Nanobody mutations at the interface with a Paracoccus BLUF domain-containing protein

The target was a protein from Paracoccus containing a BLUF domain, a flavin-based sensor of blue light. Its site comprised a helical face and a neighbouring stretch of strand and loop. The binder was a 113-residue nanobody, numbered sequentially along its chain rather than by an antibody scheme. All structures were computer models, and all effects on binding were predicted from them rather than measured.

Target sequence: MTSDLADIEGLAYYLYRSAARPGLNGEDLQLILSSARRRNQSLGLTGCLHHEDGLFFQWLEGPADGLREVVALLEADERHQDLLVLDQGALQHRRFQDWRMRFSDRDRASLMDWFAGSDSSTVHRGDYVGGVVAFMMSVTV

Starting nanobody sequence: EVQLVESGGGVVQPGGSLRLSCVASRINFKNRDMAWYRQTPGNQRDWLATIYDNGKTNYADSVKGRFTVSRDNAKNTVYLQMNSLRPEDTALYYCRDDDKLYWGQGTLVTVSS

In silico complex, binder last:
């Protein structure tokens, strides 16, 4: 249940982690990205999808009405499971303005290597979420 | 708006090589991820390779080891070096910025004896 966006007007964001369906391959990823890009174009959304070690991490941003519609679709999407909302809220400025959906995976940059290179612990949820956000922003350049 | 022009296609014998080029305009090329695809008649376009803005690459299993993608940001150009060509590599080849949902005309590669 994602009711935290219900009261936001204007620009918002939504960050989640989920488990990719077992056996998902590169062609499946291309279909996911194609549909996400078309949907984002029509709803005025922008964002980034990172796929690594069977996990999806996604930052979505844009008009709150369109974002709420997409969140409902994500919760029903069979291509992943175990959706965990990491963060959401109002946003002052887009972080991925030039991207309908930027894609990143281990071949581009590794989230696991990012955490391994940090001196701070990732066991605390605040540190974990902050680390994921920092990684996603590093992909924006 | 965005314009991608593929070139370098032609007829080559099996085992031969070709280098395809794709010149991009009206985009901030250095910050984009670029990909190559190919299509045979009656079939969907198949992804072949991606080169990210940071220069890292990824390849489809069917071409790994034979094809090399590269970029020259000063010339707004992405390349596909194709070696050890086989008849099944015959196709129309496209470059693309996947996020822009745009397809150009492509460049035709024919591999035949």
């Amino acid at each position: 249940m994602t009711s935290d966006l219900a009261d936001i007007e204007g620009l918002a964001y939504y960050l989640y982690r989920s488990a990719a369906r077992p056996g998902l391959n590169g062609e499946d990823l291309q279909l996911i990205l194609s549909s996400a890009r078309r949907r984002n174009q029509s709803l005025g959304l922008t964002g980034c999808l990172h796929h690594e070690d069977g996990l999806f991490f996604q930052w979505l941003e844009g008009p709150a009405d369109g974002l709420r519609e997409v969140v409902a679709l994500l919760e029903a999407d069979e291509r992943h499971q175990d959706l965990l909302v990491l963060d959401q809220g109002a946003l002052q400025h887009r972080r991925f303005q030039d991207w309908r959906m930027r894609f990143s995976d281990r071949d581009r940059a590794s989230l696991m290597d990012w955490f391994a290179g940090s001196d701070s612990s990732t066991v605390h949820r605040g540190d974990y979420v902050g680390g994921v956000v920092a990684f996603m922003m590093s992909v924006t350049v | 708006e965005v314009q991608l022009v593929e070139s370098g296609g032609g007829v080559v014998q099996p085992g031969g090589s070709l280098r395809l080029s794709c010149v991009a305009s009206r985009i901030n090329f250095k910050n984009r991820d670029m990909a190559w695809y190919r299509q045979t008649p009656g079939n969907q376009r198949d992804w072949l390779a991606t080169i990210y803005d940071n220069g890292k690459t990824n390849y489809a299993d069917s071409v790994k080891g034979r094809f090399t993608v590269s970029r020259d940001n000063a010339k707004n150009t992405v390349y596909l070096q194709m070696n050890s060509l086989r008849p099944e590599d015959t196709a129309l080849y496209y470059c693309r910025d996947d996020d822009k949902l745009y397809w150009g005309q492509g460049t035709l590669v024919t591999v035949s004896s």

Each trial made one mutation in the working design, the best nanobody found up to that point, and was compared with it.

The first trial, D98K in CDR3, gave a large predicted loss. The nanobody's D98 had lain at the edge of contact with target Q30 and R37, and the lysine variant could not be placed reliably. Reversing the charge near an arginine probably turned a mild attraction into repulsion.

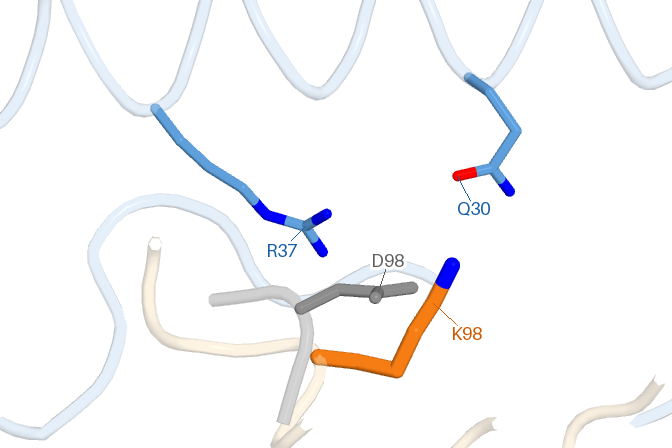
D98K near target Q30 and R37, overlaid on the earlier pose, with the old side chain gray, the new one orange and target residues blue. Only one of the repeated predictions is pictured each time, with dashes for its possible hydrogen bonds; a bond that most other predictions lack is treated as absent in the text.

With N58L in CDR2, predicted binding was weaker. The asparagine had rested against target D107 and hydrogen-bonded to it, whereas leucine only grazed it. A hydrocarbon side chain cannot donate a hydrogen bond to a carboxylate, which likely accounted for the loss.

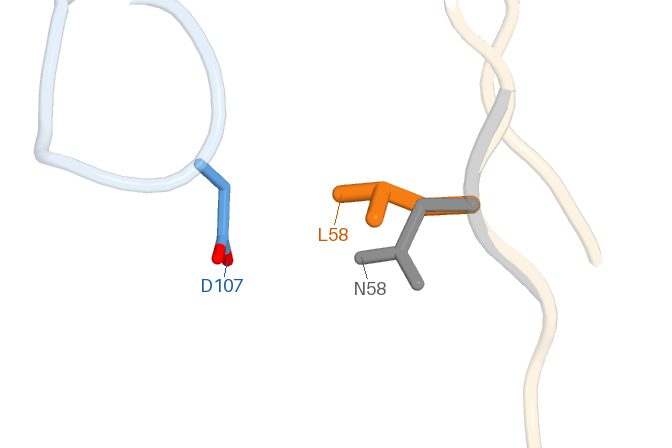
N58L beside target D107, with the old binder overlaid on the new pose.

L101P in CDR3 was predicted to be tolerated. Leucine had lain against target R37 and R38, while proline made only glancing contact with target R100. The backbone of nanobody K100 lost its hydrogen bond to target R100, but that of nanobody D98 gained one to target R37. These changes may have offset each other, and the leucine was retained.

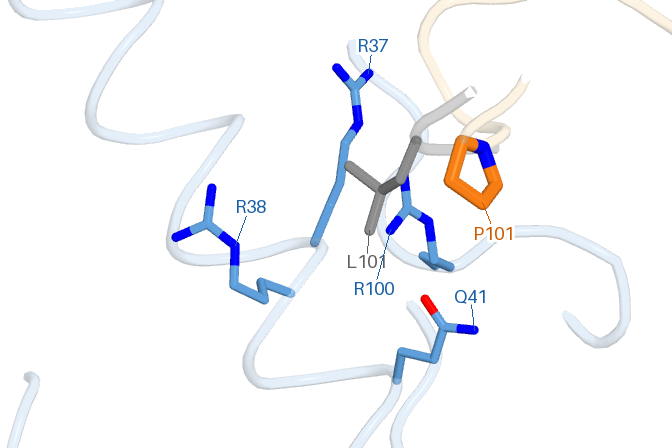
L101P with target R37, R38, Q41 and R100.

D99Y, also in CDR3, was predicted to be severely damaging. The aspartate had formed a salt bridge with target R37, nestled against target W99 and R100, and hydrogen-bonded to the backbone of target R100 and M101. Its own backbone had also bonded to target R100. Tyrosine yielded no dependable complex, probably because a bulky, neutral ring could not replace a compact carboxylate in this polar network.

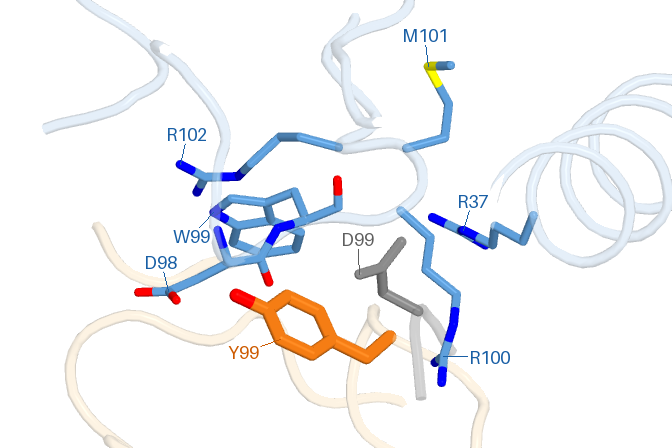
D99Y overlaid on the earlier pose, with target R37 and D98 through R102.

Predicted binding was also far weaker with D99F, for which the position of the nanobody was again uncertain. Phenylalanine offered neither a charge for target R37 nor a polar group for the target backbone. The similar outcomes with and without a ring hydroxyl pointed to bulk or the missing carboxylate as the cause.

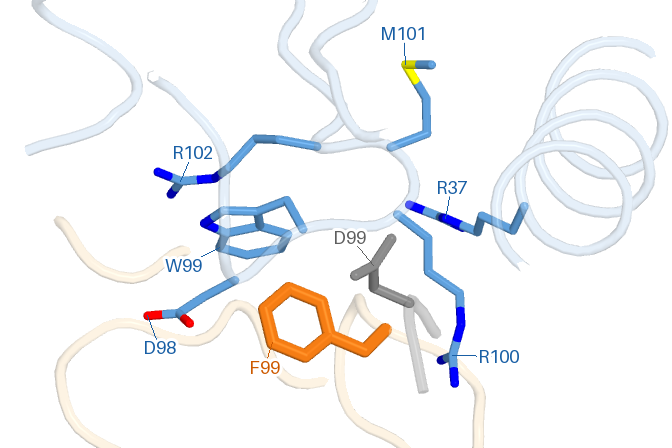
D99F overlaid on the earlier pose, with target R37 and D98 through R102.

Y52K in CDR2 produced a large predicted loss. The tyrosine had hydrogen-bonded to target D105 and lain against target D107 and R108, and no credible binding arrangement emerged with lysine. Although lysine might have paired with the aspartates, it would have brought positive charge close to the arginine and lacked the broad packing surface of a ring.

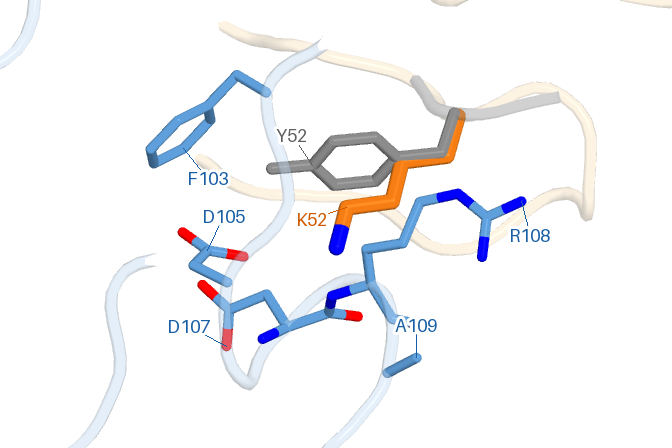
Y52K overlaid on the earlier pose, with target F103, D105, D107, R108 and A109.

R32N in CDR1 was predicted to be advantageous and became the working design. Arginine had hydrogen-bonded to the backbone of target D98 and leaned on target W99. Asparagine made no lasting contact, and the nanobody shifted on the target. Nanobody N31 now packed against target W99 and bonded to it through its own backbone, and nanobody D33 exchanged its salt bridge with target R102 for one with target R37. Nanobody Y52 gave up its contacts with target D105 and D107. The gain therefore appeared to come from the new overall fit, perhaps made possible by removing a long, positive side chain near an arginine-rich surface.

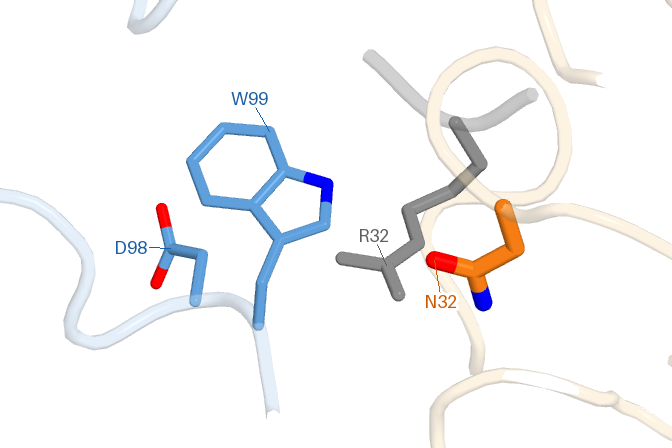
R32N with target D98 and W99.

K100L in CDR3 left predicted binding essentially unchanged and was not adopted. In the shifted pose, the lysine had hydrogen-bonded to the backbone of target D98. Leucine merely brushed target Q41, D98, W99 and R100. Either the bond contributed little, or removing a positive charge compensated for its loss.

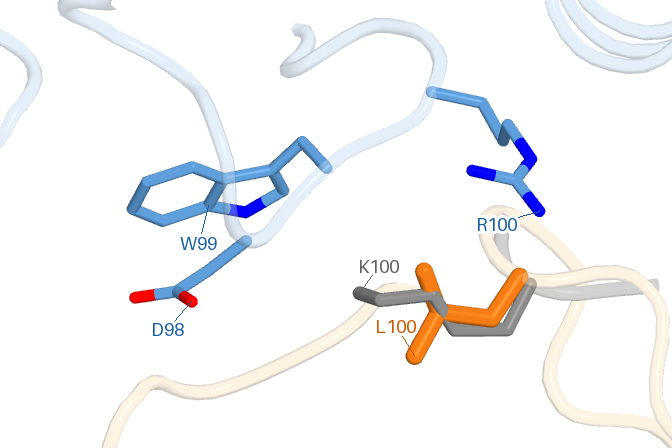
K100L with target D98, W99 and R100.

T50H in CDR2 was predicted to be highly damaging. Threonine had formed a hydrogen bond with target Q30 on the helical face, and the histidine variant had no well-defined placement. Histidine can also form hydrogen bonds, so the size or geometry of its ring was a likelier problem than its polarity.

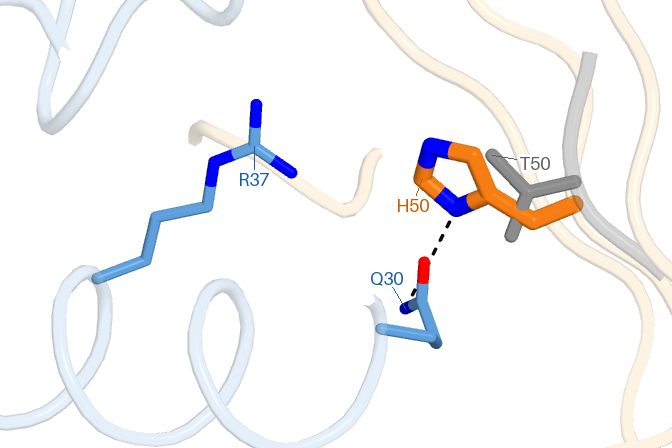
T50H with target Q30 and R37.

A large predicted loss followed Y52S in CDR2. Since the shift, the tyrosine had packed against target F103, whereas serine had no persistent partner. Nanobody N31 also lost its backbone hydrogen bond to target W99, and nanobody Y37 its hydrogen bond to target Q30. Nanobody D53 gained contact with target W99, but nanobody R96 came close to the like charge of target R38. Together with the lysine result in the earlier pose, this suggested that the aromatic ring helped to seat the wider interface.

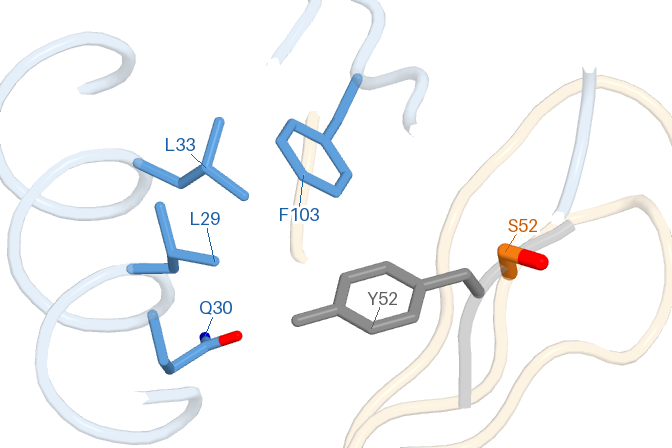
Y52S with target L29, Q30, L33 and F103.

K100Q in CDR3 gave a predicted gain and was carried forward. Glutamine made the same hydrogen bond to the backbone of target D98 as lysine had, so the contacts did not explain the difference. Shedding a positive charge near target R100 may have helped, although leucine had done that too without a net benefit.

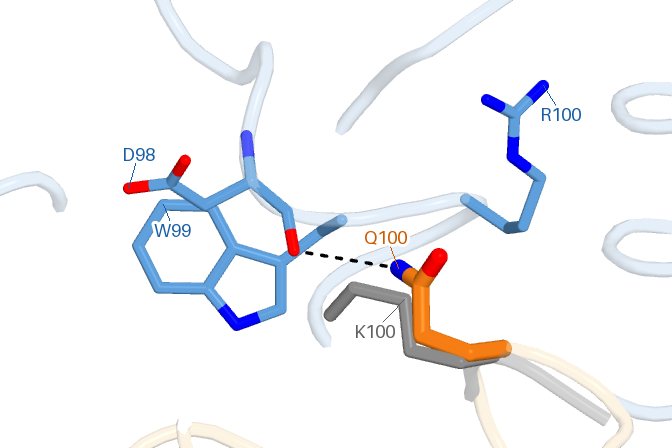
K100Q with target D98, W99 and R100.

Predicted binding was much weaker with D53E in CDR2. The aspartate had formed salt bridges with target R102 and R108, and the glutamate variant could not be positioned with any certainty. Because the charge was unchanged, the result suggested that one extra methylene group put the carboxylate out of register with the arginines.

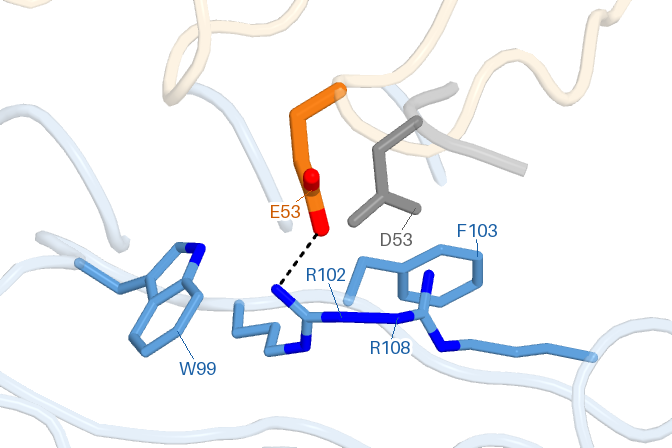
D53E with target W99, R102, F103 and R108.

D99L in CDR3 brought a large predicted loss. In the shifted pose, the aspartate still held its salt bridge with target R37 and its hydrogen bonds to the backbone of target R100 and M101. Leucine, like the aromatic replacements, gave no reliable complex. As leucine is much closer to aspartate in shape, loss of the carboxylate was the simplest explanation for all these results.

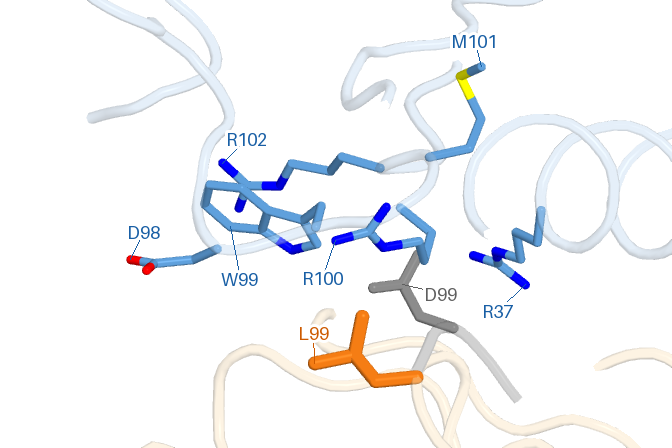
D99L overlaid on the earlier pose, with target R37 and D98 through R102.

N31F in CDR1 was predicted to be damaging. Asparagine had rested against target W99, with its own backbone hydrogen-bonded to that residue. Phenylalanine lost the bond and scarcely reached the tryptophan. Pairing aromatic rings can be favourable, but this large, nonpolar one may have displaced the loop.

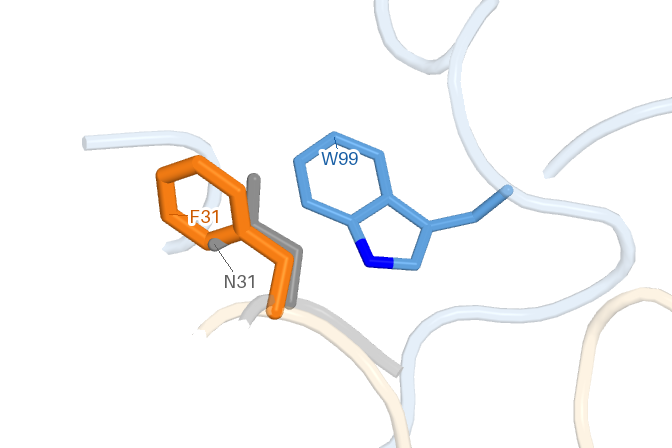
N31F beside target W99.

With N54Y in CDR2, predicted binding was stronger, and the mutation joined the working design. Asparagine had been only marginally in contact with target D105, D107 and R108. Tyrosine hydrogen-bonded to target D105 and packed against the other two, while nanobody K56 gained contact with target D105. These were the contacts that nanobody Y52 had made before the shift, suggesting that this patch suited a ring with a polar tip.

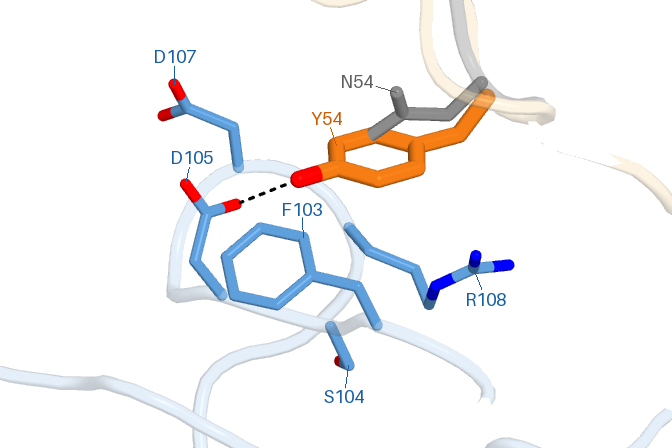
N54Y with target F103, S104, D105, D107 and R108.

N31H in CDR1 was predicted to be tolerated. Histidine preserved both the packing and the backbone hydrogen bond to target W99, although nanobody K56 no longer packed against target D105. A ring smaller and more polar than that of phenylalanine evidently fitted here, but it offered no advantage and the asparagine was kept.

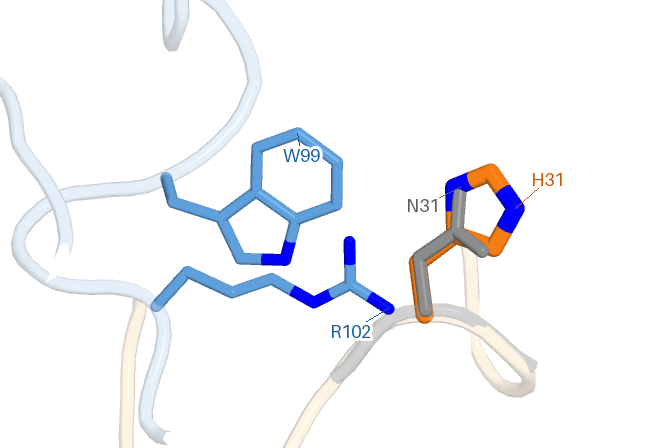
N31H with target W99 and R102.

Q100G in CDR3 made little difference to predicted binding, and the glutamine stayed. Glycine lost the hydrogen bond to the backbone of target D98 and only skimmed target R100, and the backbone of nanobody D98 lost its bond to target R37. The contacts did not account for this tolerance, which argued against the glutamine's hydrogen bond being essential.

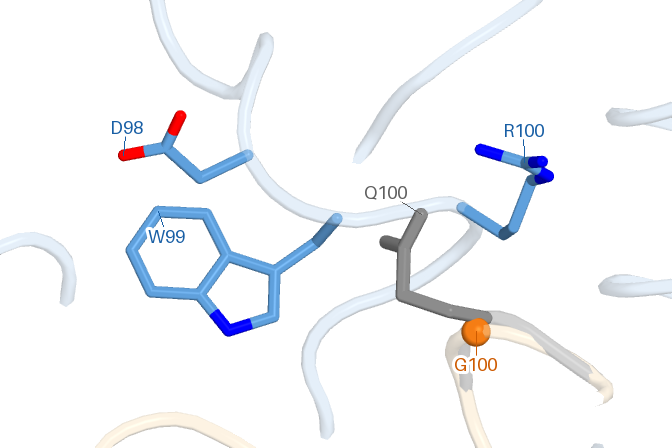
Q100G with target D98, W99 and R100.

The best design overall carried R32N, N54Y and K100Q. Its predicted binding was far stronger than that of the starting nanobody, and its interface was modelled with confidence.

Final nanobody sequence: EVQLVESGGGVVQPGGSLRLSCVASRINFKNNDMAWYRQTPGNQRDWLATIYDYGKTNYADSVKGRFTVSRDNAKNTVYLQMNSLRPEDTALYYCRDDDQLYWGQGTLVTVSS

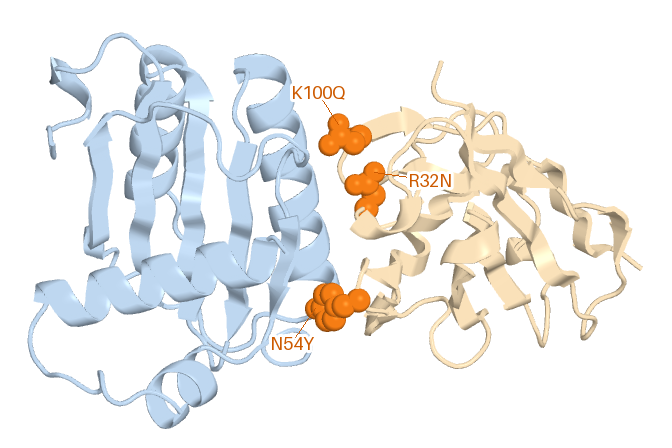
The final complex, with the target pale blue, the nanobody pale orange and the side chains that differ from the start shown as orange spheres.

Against this target, the predictions favoured acidic side chains facing the arginines. Nanobody D99 paired with target R37 and bonded to the target backbone, D53 paired with target R102 and R108, and D33 and D98 also formed salt bridges with target R37 in the final model. They further favoured tyrosine at nanobody position 52, against target F103, and at 54, against target D105, D107 and R108, where nanobody K56 paired with the aspartates. Compact polar residues suited position 50, where threonine bonded to target Q30, and position 31, where asparagine or histidine lay against target W99.

Asparagine was preferred to arginine at nanobody position 32, and glutamine to lysine at 100, although positions 100 and 101 were comparatively permissive. The changes the predictions advised against were hydrophobic or aromatic residues at 99, lysine at 98, loss of the ring at 52, histidine at 50, phenylalanine at 31, leucine at 58 (tested only in the original pose), and even the modest lengthening from aspartate to glutamate at 53.